The starting design was a 78-residue minibinder, modelled with its second helix and first strand against diadenosine tetraphosphate (Ap4A) hydrolase from Corynebacterium ammoniagenes. All structures and binding effects described here were computed, and none was measured.

Target sequence: MTEIEPSVFTKIINGELPGRFVYRDDKCAAFLTIEPLRYGHTLVVPLKQVDKWTDLDSETWLHLSNVSQEIGEAIKTAYDTPRTGFIIAGFDVHHTHIHLFPTEEMAEFDFSKAMAADATDPKAMDEAATRLRQHLNTDENGYRLS

Starting binder sequence: MLLNKFSSLGFKIRTFKEGDKVYLEFSKNGKSVVVDLAKDNREEMRRFLESVGVDEPVEELLEAFEDIVEYVRAFYGV

The two are predicted to dock like this:
């Protein structure tokens, strides 16, 4: 029996912990981080709890990458920034996650500058989720409308 | 960080609101605890874990519990 402890991301995906979802399908979910570099900072996470992105099967990785590209465009458009930052690190939570965040300059690639959870405004976080869902045409649970 | 072992130990976790208040429910083996996130809840959770009869060190589970509380408080701004 190969049991592993569910990650915090698995708990969010399963509804045990709350999340601000902006995208969801049968392979992955995307939701806002509670410690954003900037409002709009989104995590793209496979439903499969695989620690290292280099251990993902090709089908999952290709799907995750495709979804990340679409979400990255939505972030750039919604926040009118020249770029969307893309980081995979994975040292704190052992569940593959891609960081996507509105980006204007190289200095923003620095997790030490992330807002602490108690420093964020929940209403601003709700607005960020609503804005991205509108650009992605998704409902409040992240599923495509229509 | 917010990693915890409650689900791997067979606990069910549920967050819910009643009015302006936010609650966390933990349950296992027909026993449950509902904690008000606006209050100090560490000792209430300790009593619950002792009543369930966990094999793990209770203090480690209490630290994981407090990480969950911190996450949910931040999410709702409570």
């Amino acid at each position: 029996m190969t049991e592993i402890e569910p990650s915090v991301f698995t708990k969010i995906i399963n509804g045990e912990l709350p999340g601000r979802f902006v995208y969801r399908d049968d392979k992955c979910a995307a939701f806002l981080t509670i410690e954003p570099l900037r409002y709009g900072h989104t995590l793209v996470v496979p439903l499969k709890q695989v620690d290292k992105w280099t251990d993902l099967d090709s089908e999952t990785w290709l799907h995750l990458s495709n979804v990340s590209q679409e979400i990255g465009e939505a972030i750039k458009t919604a926040y009118d920034t020249p770029r969307t930052g893309f980081i995979i690190a994975g040292f704190d939570v052992h569940h593959t996650h891609i960081h996507l965040f509105p980006t204007e300059e190289m200095a923003e690639f620095d997790f030490s500058k992330a807002m602490a959870a108690d420093a964020t405004d929940p209403k601003a976080m709700d607005e960020a989720a609503t804005r991205l869902r509108q650009h992605l045409n998704t409902d409040e649970n992240g599923y495509r409308l229509s | 960080m917010l990693l915890n072992k409650f689900s791997s130990l067979g606990f069910k976790i549920r967050t819910f609101k009643e009015g302006d208040k936010v609650y966390l429910e933990f349950s296992k083996n027909g026993k449950s605890v509902v904690v008000d996130l606006a209050k100090d809840n560490r000792e209430e959770m300790r009593r619950f874990l002792e009543s369930v009869g966990v094999d793990e060190p209770v203090e480690e589970l209490l630290e994981a519990f407090e990480d969950i509380v911190e996450y949910v408080r931040a999410f709702y701004g409570v």

On the binder's second helix, Y71 lay against target I12, L17, P18 and I34 and hydrogen-bonded to the P18 backbone. Binder F75 covered the target loop at P18, G19 and R20, with a backbone hydrogen bond to R20, while A74 met target A117 and Y76 met target P18. On the first strand, N4, S7 and S8 contacted target K11, P6 and E5, respectively, and S7 hydrogen-bonded to target E16. Each variant was built on and compared with the best design so far, termed the reference.

The binder was first changed by V72->Y, and the predicted consequence was impaired binding. V72, on the second helix, had only grazed target L17 and P18. The variant could not be placed reliably on the target, so its contacts offered no explanation.

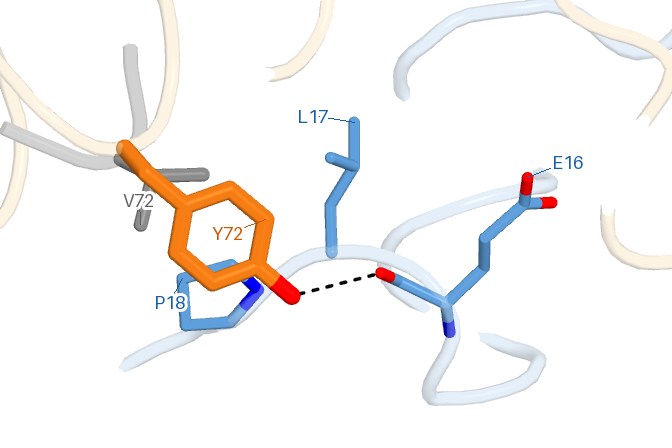
V72->Y near target E16, L17 and P18, with the old side chain in gray, the new one in orange and target residues in blue. These views use one predicted model apiece and draw its polar contacts as dashes; the text goes by what most predictions agree on, which may be fewer bonds.

By the model's reckoning, K5->N + A74->L + F75->E was a weaker binder than the reference. No dependable binding mode emerged. K5 had been marginal to the interface, and A74 had rested on target A117. A carboxylate at position 75 was plausibly a poor substitute for the ring covering target P18 and G19, although that replacement was not isolated.

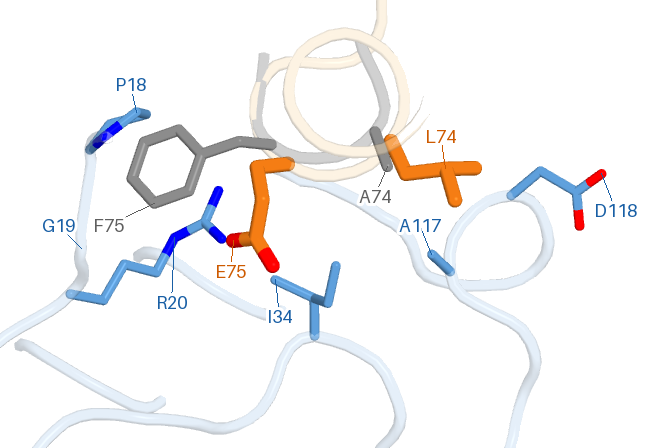
F75->E and A74->L, overlaid on the earlier pose, with target P18, G19, R20, I34 and A117.

Introduced into the binder, M1->S + F75->R lowered the predicted affinity. M1 had only brushed target E35 and D92, making the loss of F75 the likelier cause. Arginine would bring a positive charge near target R20 and remove the aromatic ring, but the variant's placement was too uncertain to confirm either effect.

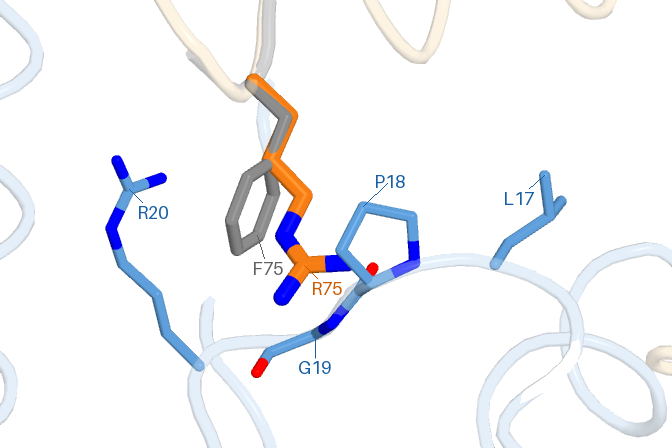
F75->R, overlaid on the earlier pose, with target L17, P18, G19 and R20.

In this model, N4->S + I13->V + G19->D + A74->K appeared to leave the binder better at binding the target. The binder settled differently: position 4 left target K11 and, as serine, hydrogen-bonded to target E16, while the longer K74 reached target I34 as well as A117. Binder L2 gained contacts with target N14 and Q49, and I68 with target L17, whereas S7 and S8 released target P6 and E5. V13 remained peripheral, and the binder's D19 made no lasting contact. No single replacement could be credited, and all four entered the new reference.

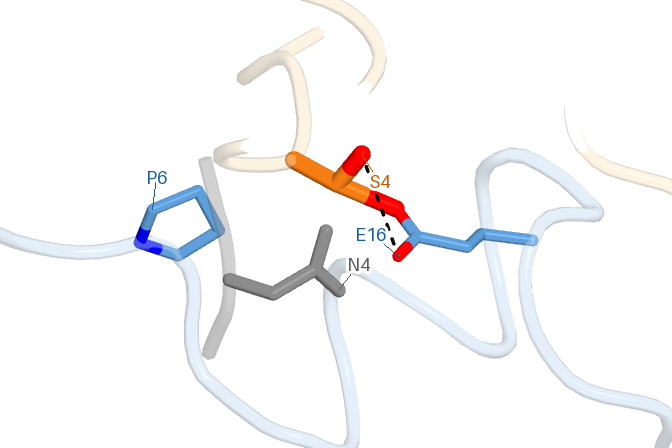
N4->S, with the old binder overlaid on the new pose, beside target P6 and E16.

With I68->V + K74->F + F75->L + G77->Y, binding was expected to fall sharply relative to the reference. The variant had no credible docked position. It altered three helix residues that had engaged the target: I68 at E16 and L17, K74 at I34 and A117, and F75 at P18 to R20. It also added bulk at G77, near target P122. These effects could not be separated.

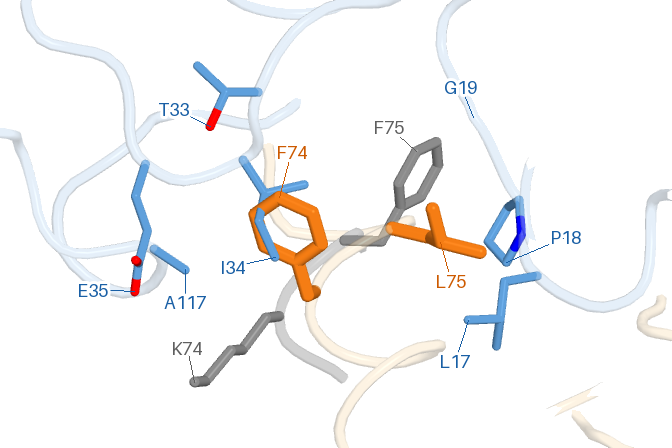
F75->L and K74->F, overlaid on the earlier pose, with target L17, P18, G19, I34 and A117.

The binder was next changed by M1->Q + L2->Q + Y71->F + F75->Y, and a large impairment of binding was predicted. Phenylalanine at 71 lacked the hydroxyl available for bonding to the target P18 backbone, while tyrosine at 75 added one near the same loop. Binder L2, which had contacted target N14 and Q49, became polar. With the complex poorly defined, the only conclusion was that keeping both rings aromatic did not suffice in this combination.

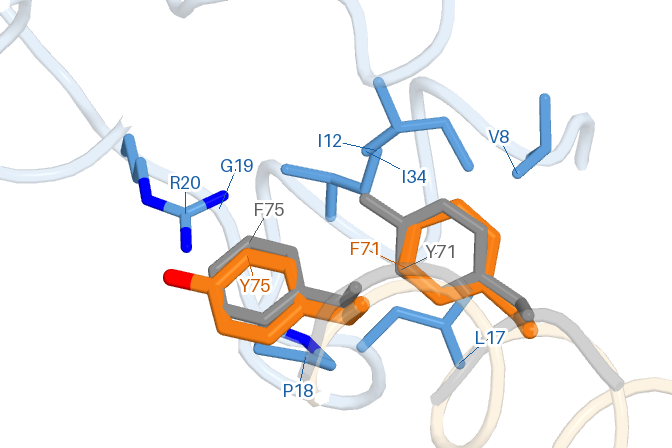
Y71->F and F75->Y among target V8, I12, L17, P18, G19, R20 and I34.

The model rated L3->M + F75->L a much weaker binder than the reference. No trustworthy arrangement was found. Because L3 had made only glancing contact with target P6 and N14, suspicion fell mainly on position 75. Leucine is hydrophobic but lacks the flat face that phenylalanine can present to a proline and a glycine backbone.

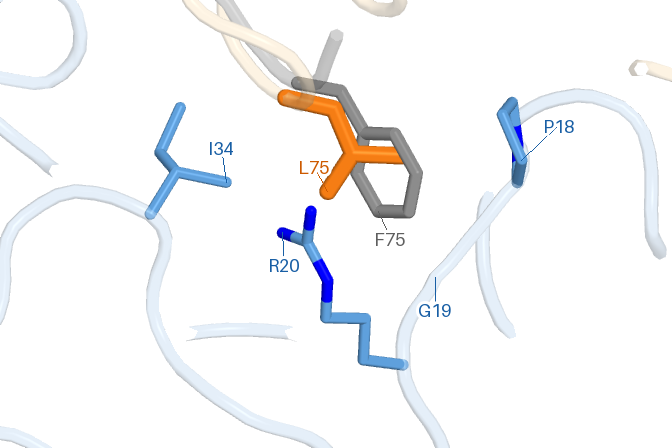
F75->L beside target P18, G19, R20 and I34.

On its own, S4->W compromised the predicted affinity. Serine's hydrogen bond to target E16 disappeared, and the tryptophan lay against target E5 in a repositioned complex. Binder S7 gained a hydrogen bond to target K11, and K74 a salt bridge to target E35, but L2 lost target N14 and Q49, and I68 lost target L17. The bulky indole apparently could not be accommodated beside the target loop.

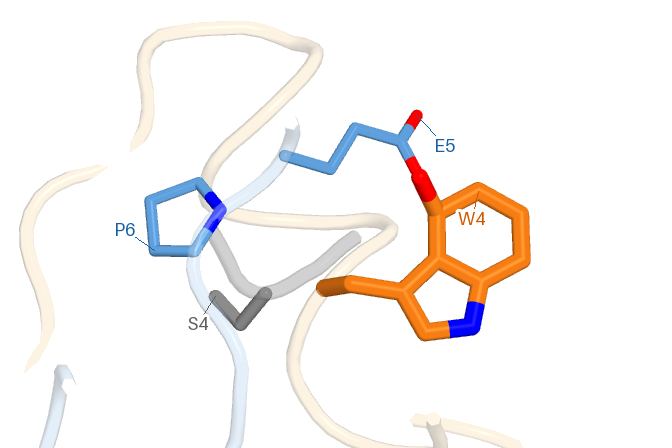
S4->W, with the old binder overlaid on the new pose, near target E5 and P6.

In the model, Y71->D appeared to leave the binder far worse at binding. The tyrosine had occupied a hydrophobic patch formed by target V8, I12, L17, P18 and I34. A short, charged aspartate could hardly cover that surface and would be costly to bury, which probably explains why no convincing complex was obtained.

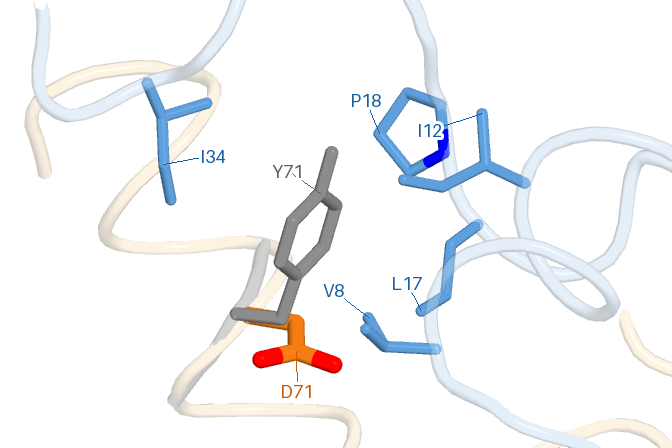
Y71->D, overlaid on the earlier pose, with target V8, I12, L17, P18 and I34.

For the S8->K variant, binding was expected to increase relative to the reference. S8 had no persistent partner, whereas the lysine formed a salt bridge with target E3. Its length and charge appeared to suit the target's acidic N-terminal segment, outweighing some lost packing between binder S4 and target E16. This variant became the reference.

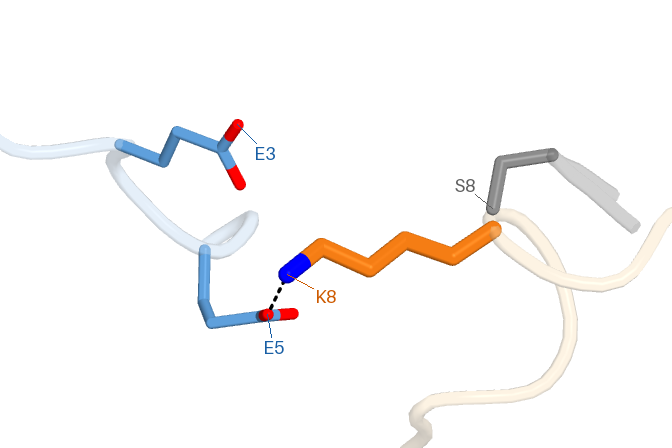
S8->K near target E3 and E5.

The binder was then changed by T15->A + E50->K + R73->K, and enhanced binding was predicted. On the second strand, A15 rested against target P18, which threonine had only skimmed, and binder V13 and I68 gained contact with target E16. The smaller side chain may have allowed a closer approach. Positions 50 and 73 stayed clear of the target, although E50->K made the binder more positive and could have acted indirectly. All three replacements were retained.

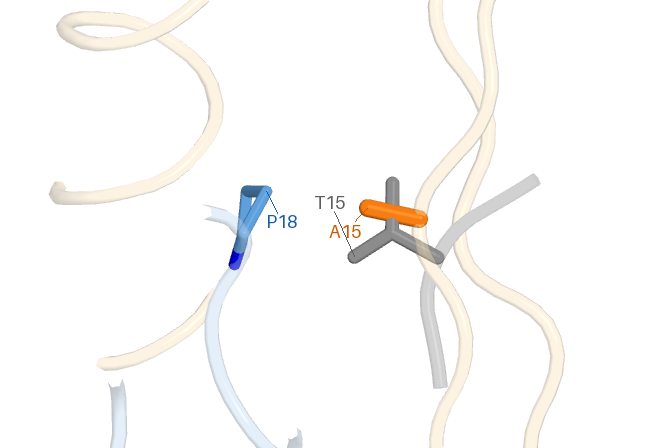
T15->A beside target P18.

By the model's reckoning, V72->Y, made on this later background, gave a stronger binder than the reference. Valine now lay against target P18, and tyrosine kept that contact. Binder F6 gained target E16, while A15 left target P18 and Y71 lost its hydrogen bond to the P18 backbone. These contacts did not clearly explain the gain. Since the same replacement had been unfavorable in the starting design, the intervening changes had presumably created a setting that suited the ring. Y72 was carried forward.

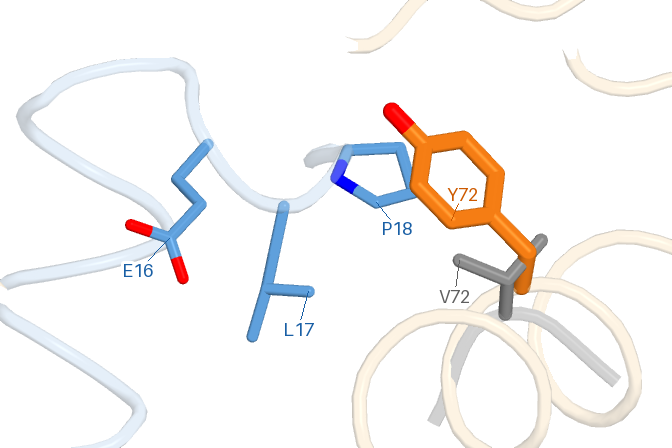
V72->Y beside target E16, L17 and P18.

Introducing L2->I + V13->L + Y71->K reduced the predicted affinity. I2 kept leucine's contacts with target I4, P6 and Q49 but not its backbone hydrogen bond to N14, and L13 reached target G15 and E16. K71 touched only L17 of the target patch that tyrosine had covered. Binder S4 and F6 gained hydrogen bonds, but S7, I68 and K74 lost target E16, L17 and I34, respectively. Uncovering the hydrophobic patch was the most plausible cause of the decline.

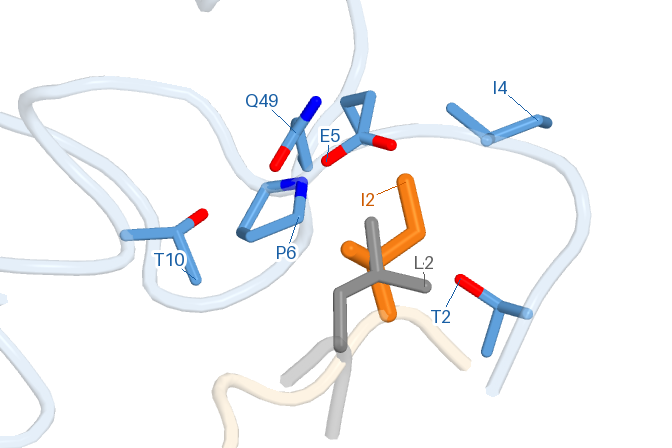
L2->I near target I4, P6 and Q49.

In this model, E70->K appeared to leave the binder no better or worse at binding. Although adjacent to binder Y71, neither side chain engaged the target consistently, which fitted the indifference to charge reversal. The reference was unchanged.

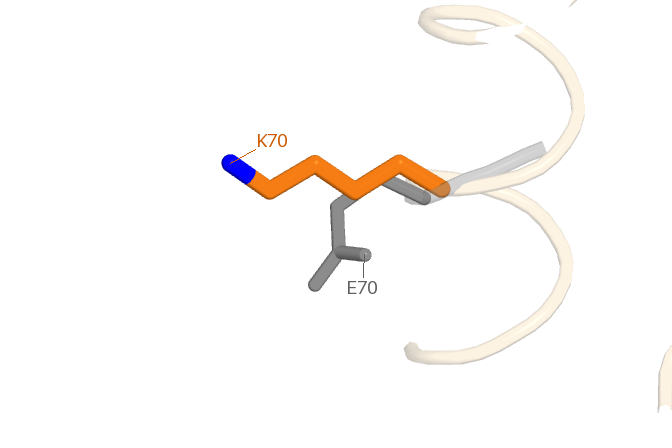
E70->K, with no target residue close enough to be drawn.

With L3->I + F6->Y + F75->V, binding was expected to drop far below that of the reference. The model could not settle on a complex. L3 had been peripheral and F6 had contacted target E16, so a contribution from the added hydroxyl was possible. Valine at 75, however, seemed too short to span target P18 to R20, consistent with the earlier losses involving that position.

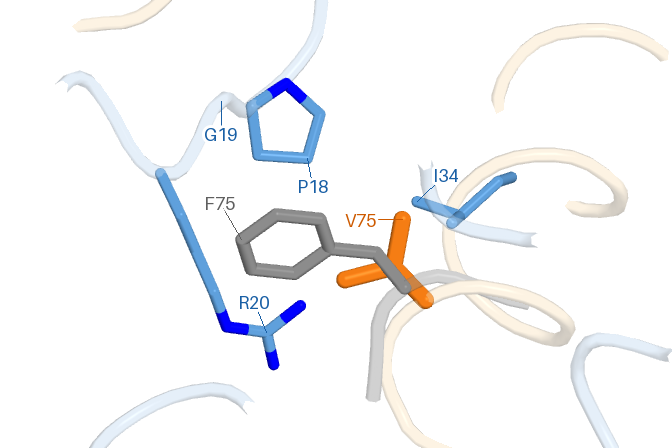
F75->V, overlaid on the earlier pose, with target P18, G19, R20 and I34.

The binder was changed by S4->L + V69->I, and the computed effect was enhanced binding. Position 4 exchanged its hydrogen bond to target E16 for packing against target G15, L17 and P18. As the binder moved, K8 formed a salt bridge with target E16, despite nearing the like-charged target K11, and L2 released target I4, N14 and Q49. Leucine seemed to fit a nonpolar loop surface that tryptophan had not engaged. Position 69 stayed off the interface, although an indirect contribution was not excluded. Both replacements entered the reference.

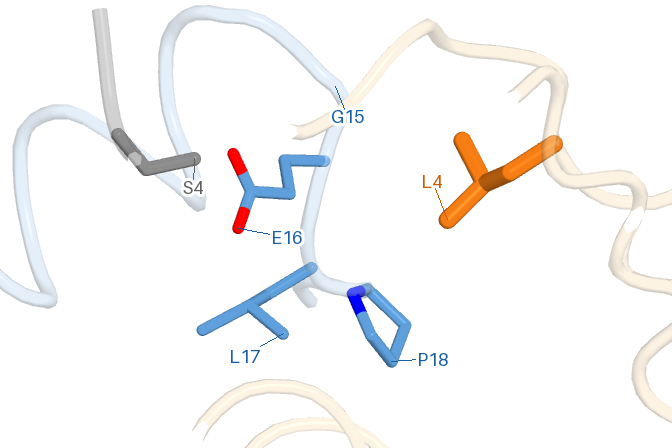
S4->L, with the old binder overlaid on the new pose, beside target G15, E16, L17 and P18.

The model judged K8->R + Y72->R a far weaker binder than the reference. In the reference, Y72 lay against target L17 and P18 and hydrogen-bonded to the target E16 backbone. Arginine would put a charge on that nonpolar surface, whereas at position 8 it preserved the charge that paired with target E16. Position 72 was therefore the likelier cause, but no reliable structure was available to confirm this.

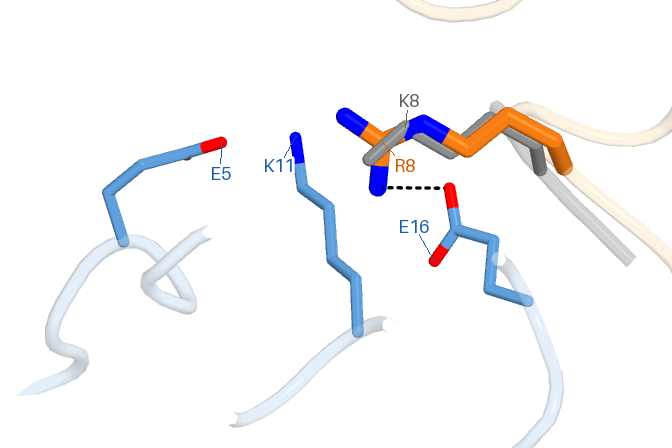
K8->R near target E5, K11 and E16.

Introduced together, V34->T + A38->R + E66->L left the predicted affinity essentially unchanged. These positions, on the binder's fourth strand, a loop and the second helix, made no sustained target contact before or after. The replacements were not kept.

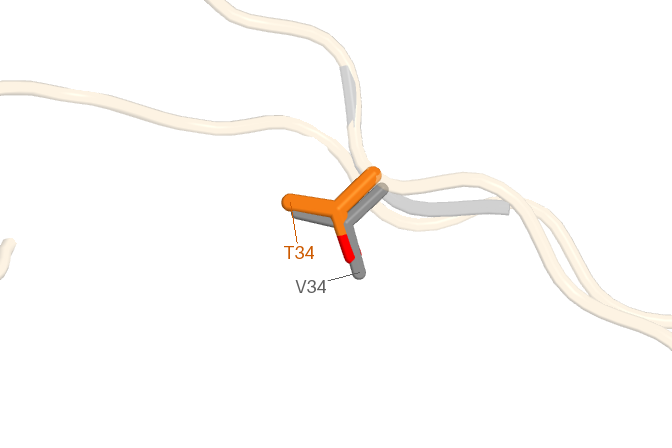
V34->T, with no target residue close enough to be drawn.

The best design overall was therefore the reference established by S4->L + V69->I. Relative to the start, it carried N4->L + S8->K + I13->V + T15->A + G19->D + E50->K + V69->I + V72->Y + R73->K + A74->K. It was predicted to bind far better, with a confidently modelled interface.

Final binder sequence: MLLLKFSKLGFKVRAFKEDDKVYLEFSKNGKSVVVDLAKDNREEMRRFLKSVGVDEPVEELLEAFEDIIEYYKKFYGV

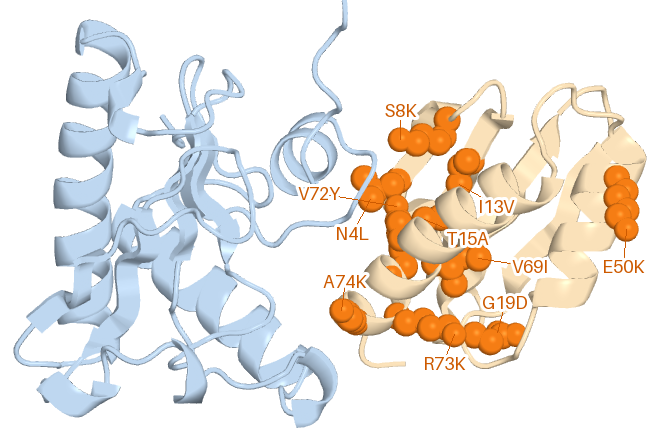
The final complex, with the target in pale blue, the binder in pale orange and side chains that differ from the start as orange spheres.

Overall, the predictions favored an aromatic cluster on the binder's second helix, wrapped around the target loop from G15 to R20 and centered on P18. Y71 covered target V8, L17, P18 and I34; Y72 contacted target L17 and P18 and bonded to the E16 backbone; F75 spanned target P18 to R20; and Y76 added contact with target P18. The preferred supporting residues were a medium-sized aliphatic leucine at 4 against the same loop and a lysine at 8 paired with target E16, alongside F6 on target E16 and K74 reaching target I34 and A117.

The predictions disfavored charged residues at 71, tryptophan at 4 and arginine at 72, the last tested only in combination. Every variant that replaced F75 also fared worse, although none changed it alone. Replacements confined to positions away from the interface made no appreciable difference, and tyrosine at 72 was favored only after other parts of the binder had changed.